Interviewer: At the centre of this site is a glutamate on a helix of the target, a thioredoxin family protein from Leuconostoc. The binder is a nanobody, numbered sequentially along its chain.

Target: MGGLFLIVLGTIIGGKIYYYTRINGYPDTANFSQRIHSLKLEDSSRKTILVFHKPGCPDCLAARSTIKSELRRNSNKVQGVVINTNNPKSKQYLAEYGVTKVPTIIYLQGDQVVDSTTSINNKEIKRVMRGNS

Starting nanobody: DVQLVESGGGLVQAGGSLRLSCAASGFDFSDYGVYWGRQAPGKGREWVSGITPDSEYAAYASSVKGRFTISRDNAKNTLYLQMNNLKPEDTALYYCARGRPLTKGGGRYWGQGTQVTVSS

Modelled complex:
Amino acid sequence: MGGLFLIVLGTIIGGKIYYYTRINGYPDTANFSQRIHSLKLEDSSRKTILVFHKPGCPDCLAARSTIKSELRRNSNKVQGVVINTNNPKSKQYLAEYGVTKVPTIIYLQGDQVVDSTTSINNKEIKRVMRGNS
Amino acid sequence: DVQLVESGGGLVQAGGSLRLSCAASGFDFSDYGVYWGRQAPGKGREWVSGITPDSEYAAYASSVKGRFTISRDNAKNTLYLQMNNLKPEDTALYYCARGRPLTKGGGRYWGQGTQVTVSS
Repeated sequence: MGGLFLIVLGTIIGGKIYYYTRINGYPDTANFSQRIHSLKLEDSSRKTILVFHKPGCPDCLAARSTIKSELRRNSNKVQGVVINTNNPKSKQYLAEYGVTKVPTIIYLQGDQVVDSTTSINNKEIKRVMRGNS
Repeated sequence: DVQLVESGGGLVQAGGSLRLSCAASGFDFSDYGVYWGRQAPGKGREWVSGITPDSEYAAYASSVKGRFTISRDNAKNTLYLQMNNLKPEDTALYYCARGRPLTKGGGRYWGQGTQVTVSS
């Protein structure tokens, strides 16, 4: 009895670790709706990167390491907002930003779109996430 | 010129139905997410419903979910809102809006609106 319980619990914990490190692995923003809403109320000079992704998406996994590195590189100058498209609350923003494909990276100044990409090419990802035209 | 022209509003009794249309011109409609908003007298604008360029996802405000259905016809450059089981609190000026462009050079645009009045 105790041995079966420990095996089931260990499998559940191991499955959660695998999901969050291998399948998702993106630093999802829990309050992304609030963050996006505040862009309309805040200083027009604020720089924000929106990242739309879906756990398990091959293109999202291919781009993940570069996107995460760029978010960390810029974290003191540019707000990162990471939107997991499996979250039902994301659908409003898929519609608002016209997102049909993941990953999608959008660079904002205030609430204005400056640039975006759906490419998984590292050079293109860096160009958009660094605000380079 | 970007233009969004709403139609289909009117006076309807509570429990009734209306279908709003929004004719879009001056831009590539199929490239944009589009949405409906509304503004009741003396109140701010309320987001109502939005749909992605490819219609794969639609979203609704909690106040209209289950009663309203958004759709689009990209061949006709037209956005629709089917409103069923209308209530007096749905009384508002309804406007359609183009979402943000993913490329620089365009802003949000919205039409002048069509009035929906629901009598009790």

How does the binder meet that glutamate, E96?

Designer: Through R100 in CDR3, while CDR2 covers the target's neighbouring stretch from K91 to T100. Every structure and binding effect here is computed rather than measured.

Interviewer: The first trial is G50L, at a CDR2 glycine that just grazes target A95. True or false: this variant binds less tightly than the starting design.

Designer: True, far less tightly in the prediction, and no reliable pose emerges. There is probably too little room against the helix for leucine.

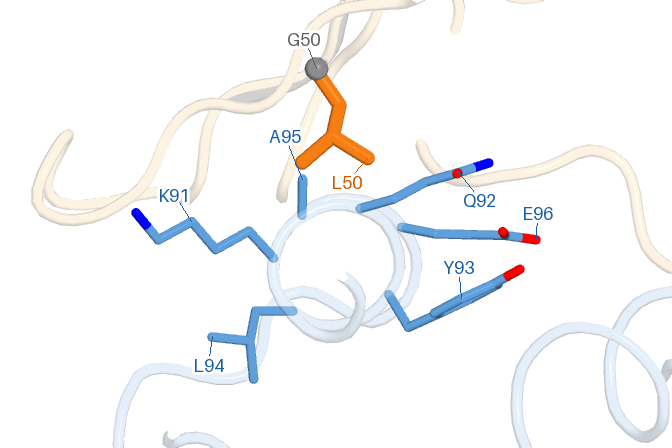
G50L laid onto the earlier pose near target L94, A95 and E96, with the old residue gray, the new one orange and target residues blue. Throughout, dashed lines are the polar contacts of just the one model drawn; a bond that most other predictions lack is treated as absent in the text.

Interviewer: G50Y replaces the same glycine beside target A95. How would you characterise the outcome?

Designer: Predicted binding is badly impaired, again without a dependable pose. Both a branched chain and a ring fare poorly, which points to size. Glycine stays.

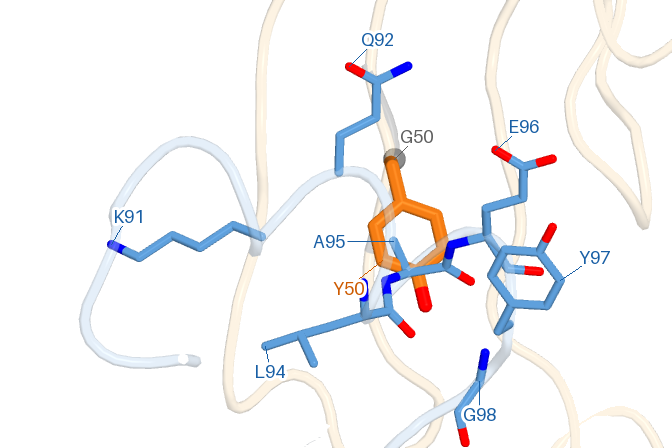
G50Y laid onto the earlier pose near target A95, E96 and Y97.

Interviewer: In CDR3, L102 rests against target I106 and makes a backbone hydrogen bond to target S116. Briefly, how does L102I change binding?

Designer: It sharply erodes predicted binding, and the placement becomes uncertain. Isoleucine is just as hydrophobic but branches nearer the backbone, which may suit this loop less well.

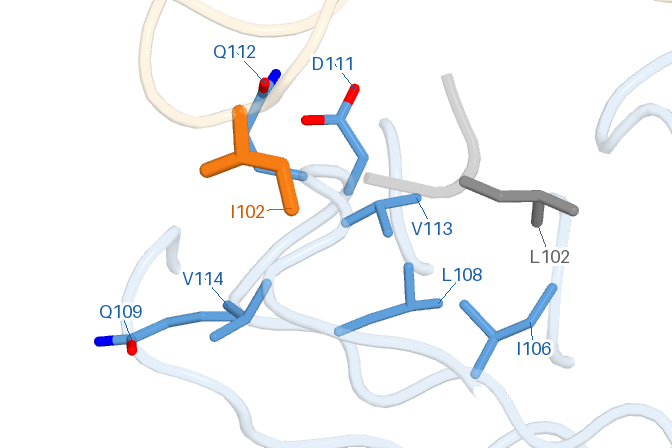
L102I laid onto the earlier pose near target I106, V113 and V114.

Interviewer: D54Q/Y57K alters CDR2, where D54 touches target T100 and Y57 lies against target K91 and L94. What is the impact on binding strength?

Designer: Computed strength falls steeply, with no trustworthy pose. Trading a ring for a positive charge beside the target's lysine could be costly, but the two mutations cannot be judged separately.

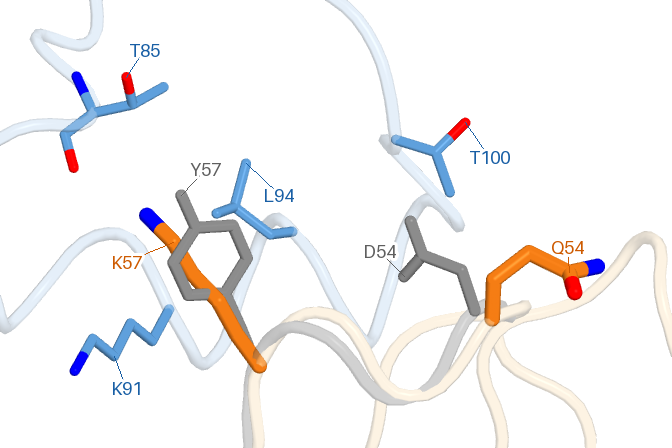
D54Q/Y57K laid onto the earlier pose near target K91, L94 and T100.

Interviewer: In CDR3, G99 brushes target E96, and L102 meets target I106 and S116. Does G99L/L102T leave binding unchanged?

Designer: No, predicted binding drops a long way, and the pose is unresolved. Leucine may crowd the loop, threonine may give up hydrophobic contact, or both.

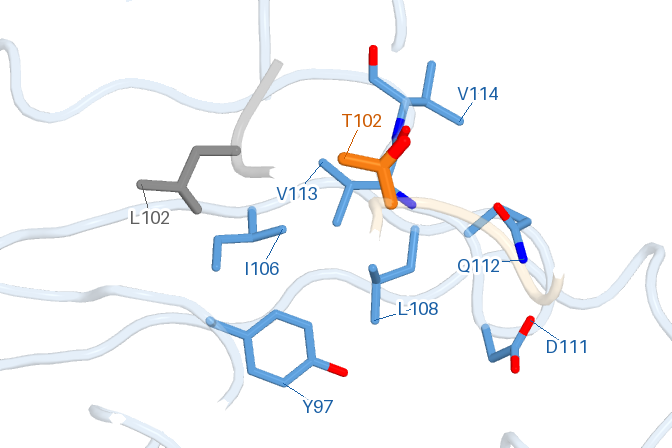
L102T laid onto the earlier pose near target Y97, I106 and V113.

Interviewer: Binder R100 forms salt bridges with target E96 and D111 and hydrogen bonds to their backbones. It also lies against target Y97 and V113, close to the like charge of K40. Does R100N make the association less stable?

Designer: Yes, it is predicted to be less stable, with no clear pose. Asparagine probably lacks the reach to span that patch. The starting sequence remains the best design so far.

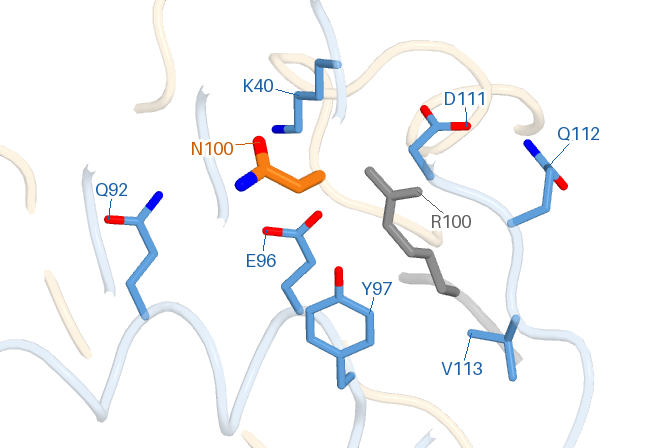
R100N laid onto the earlier pose near target K40, E96, Y97 and D111.

Interviewer: R100Y/G105K replaces that same bridging arginine, along with a CDR3 glycine that has no lasting target contact. True or false: this variant binds less tightly.

Designer: False; it is predicted to bind far more tightly, and becomes the best design so far. Y100 keeps the backbone hydrogen bond with target E96, lies against Y97, D111 and V113, and hydrogen bonds to D111. Binder K105 reaches target V114. Elsewhere, binder Y35 touches target E96, framework W47 hydrogen bonds to that glutamate, and binder G106 pairs backbones with target V113.

Tyrosine may fill the patch without repelling target K40, while lysine's hydrocarbon stem suits a valine. Neither mutation can take the credit alone.

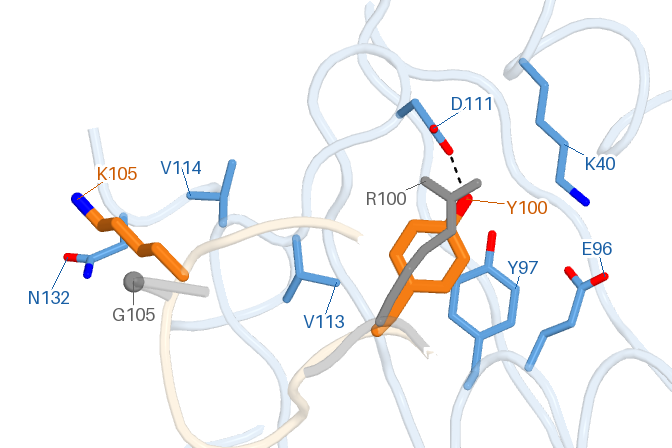
R100Y/G105K with target K40, E96, Y97, D111, V113 and V114.

Interviewer: On that background, A58T changes a CDR2 alanine that only skims target K91. How would you characterise binding now?

Designer: Predicted binding improves, so the mutation is carried forward. T58 still hardly meets target K91, and the contacts do not explain the gain.

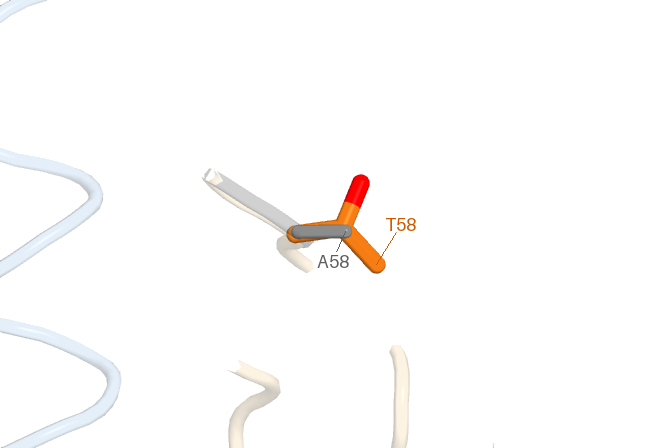
A58T, with no target residue close enough to be drawn.

Interviewer: G106T replaces the CDR3 glycine whose backbone hydrogen bonds with that of target V113. What does it do?

Designer: It severely weakens modelled binding, leaving no credible pose. Pairing with the target strand may require glycine's flexibility or its small size.

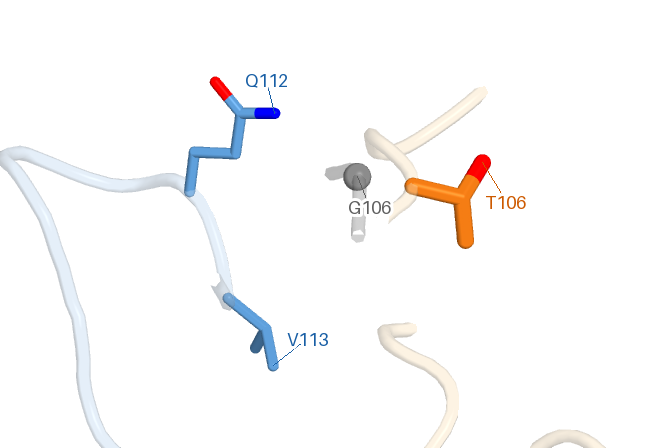
G106T with target Q112 and V113.

Interviewer: Binder Y100 now contacts target E96, Y97, D111 and V113, while binder L102 meets Y97, I106 and S116. What impact does Y100A/L102I have on binding strength?

Designer: Predicted strength decreases. Both positions keep their backbone hydrogen bonds, but A100 packs only against target Y97, and I102 only against I106. Binder R108 leaves target K40 and gains a salt bridge with E96 and a hydrogen bond to Y97. Those gains apparently cannot repay the lost packing. Either mutation could contribute, though isoleucine is at least compatible with a defined pose here.

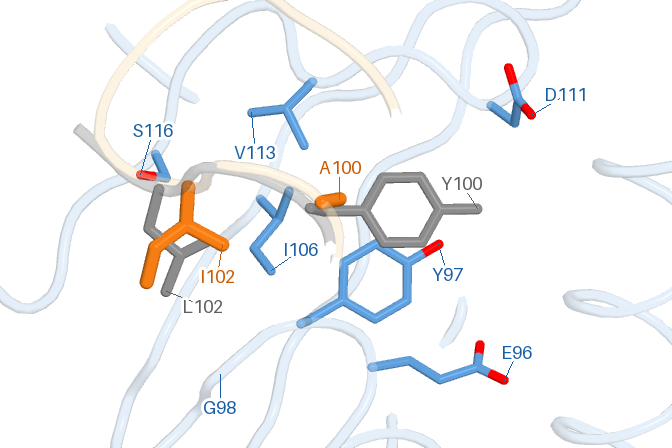
Y100A/L102I with target E96, Y97, I106, D111 and S116.

Interviewer: In the best design so far, R108 of CDR3 forms a salt bridge with target D111 and touches target K40 despite their like charges. Does R108K leave binding unchanged?

Designer: No, computed binding goes down sharply. K108 stays near target K40 but lacks the salt bridge, and binder Y100 loses its packing against E96. Charge alone seems insufficient; reaching the aspartate may take arginine's longer, broader side chain.

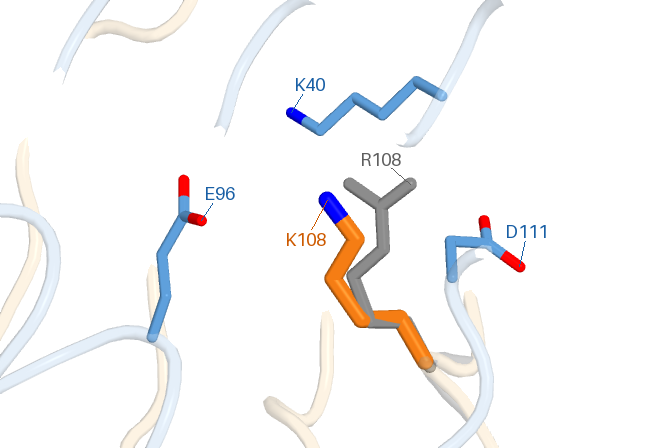
R108K with target K40, E96 and D111.

Interviewer: In CDR2, T52 sits against target L94. Does T52L make the association less stable?

Designer: Yes, much less stable in the prediction, and the binder has no convincing placement. Leucine is a natural partner for another leucine, but this space probably fits only something compact.

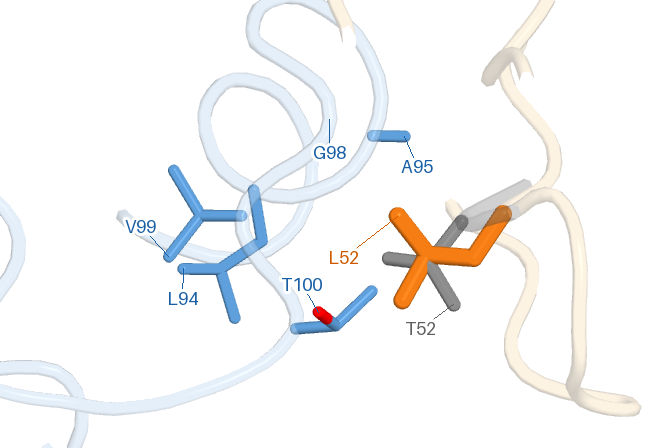
T52L with target L94, A95, G98 and T100.

Interviewer: G33Y replaces a CDR1 glycine in faint contact with target A95 and G98. True or false: it binds less tightly than the best design so far.

Designer: True, predicted binding is far weaker, without a reliable pose. The ring likely collides with the end of the target helix.

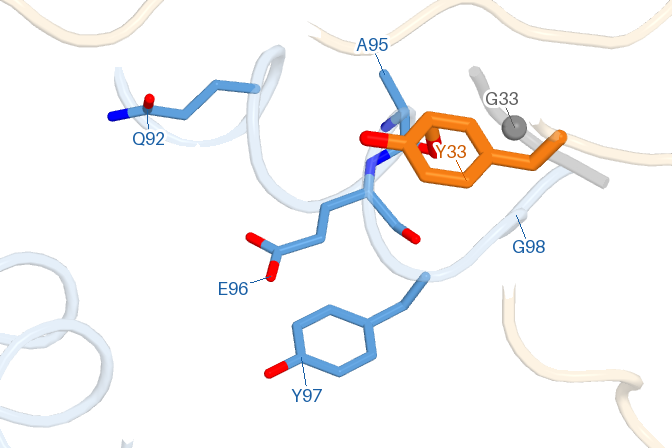
G33Y with target A95, E96 and G98.

Interviewer: R108G removes the binder side chain that touches target K40 and bridges to D111. How would you describe the outcome?

Designer: Modelled binding is heavily impaired. G108 makes no lasting contact, and binder L102 loses touch with target Y97. Together with the lysine variant, this suggests that arginine's salt bridge helps position CDR3 and outweighs any repulsion from target K40.

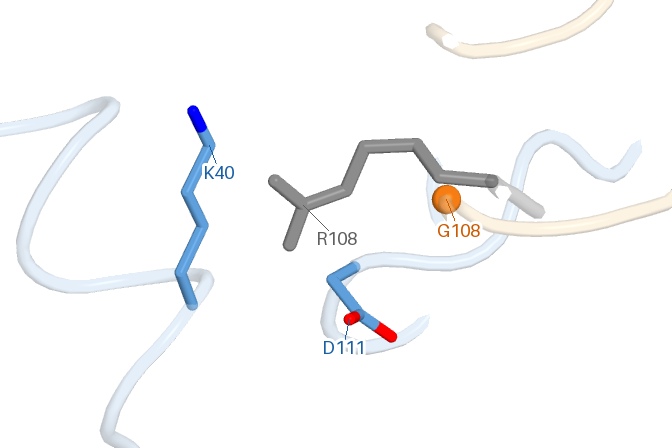
R108G with target K40 and D111.

Interviewer: E56K reverses the charge of a CDR2 residue with no consistent target contact. Briefly, how does it change binding?

Designer: It boosts predicted binding and is kept. K56 has no consistent contact either, so a longer-range electrostatic effect is only a guess.

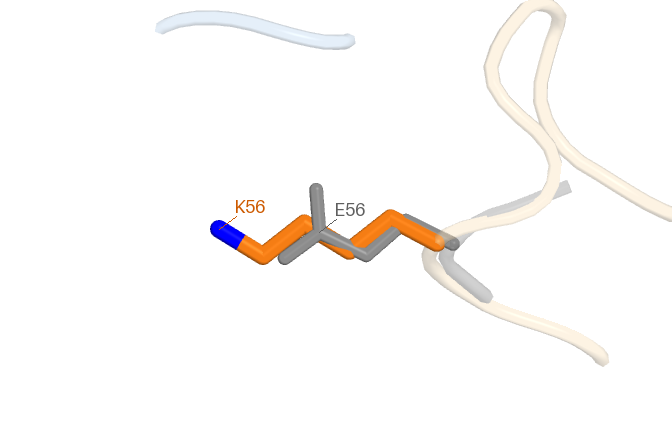
E56K, with no target residue close enough to be drawn.

Interviewer: Which design ranks highest overall?

Designer: The one carrying E56K/A58T/R100Y/G105K. It is predicted to bind far better than the start, and its interface is modelled with confidence.

Final nanobody: DVQLVESGGGLVQAGGSLRLSCAASGFDFSDYGVYWGRQAPGKGREWVSGITPDSKYTAYASSVKGRFTISRDNAKNTLYLQMNNLKPEDTALYYCARGYPLTKKGGRYWGQGTQVTVSS

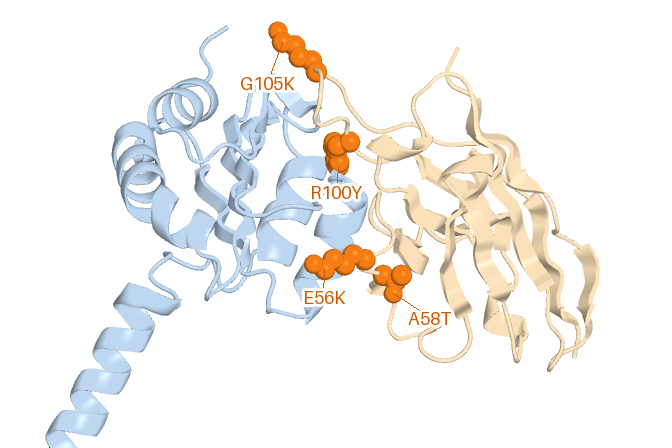
The whole final complex, with the target pale blue, the binder pale orange and the side chains from E56K/A58T/R100Y/G105K as orange spheres.

Interviewer: So what does this target want from a binder?

Designer: The predictions favor a CDR3 that spans the target's helix and strands. That means tyrosine at binder position 100 against target E96, Y97, D111 and V113, leucine at 102 against Y97 and I106, and arginine at 108 bridging to D111. Lysine at 105, assessed only alongside the tyrosine, covers target V114.

Binder Y35 and W47 meet target E96, while a compact T52 and an aromatic Y57 lie against target L94. Binder K56 and T58 are favored too, for reasons the contacts leave open.

The predictions argue against adding bulk at binder glycines 33, 50 and 106, or putting a short side chain at 100. They also caution that seemingly conservative swaps, such as L102I and R108K, can cost a great deal.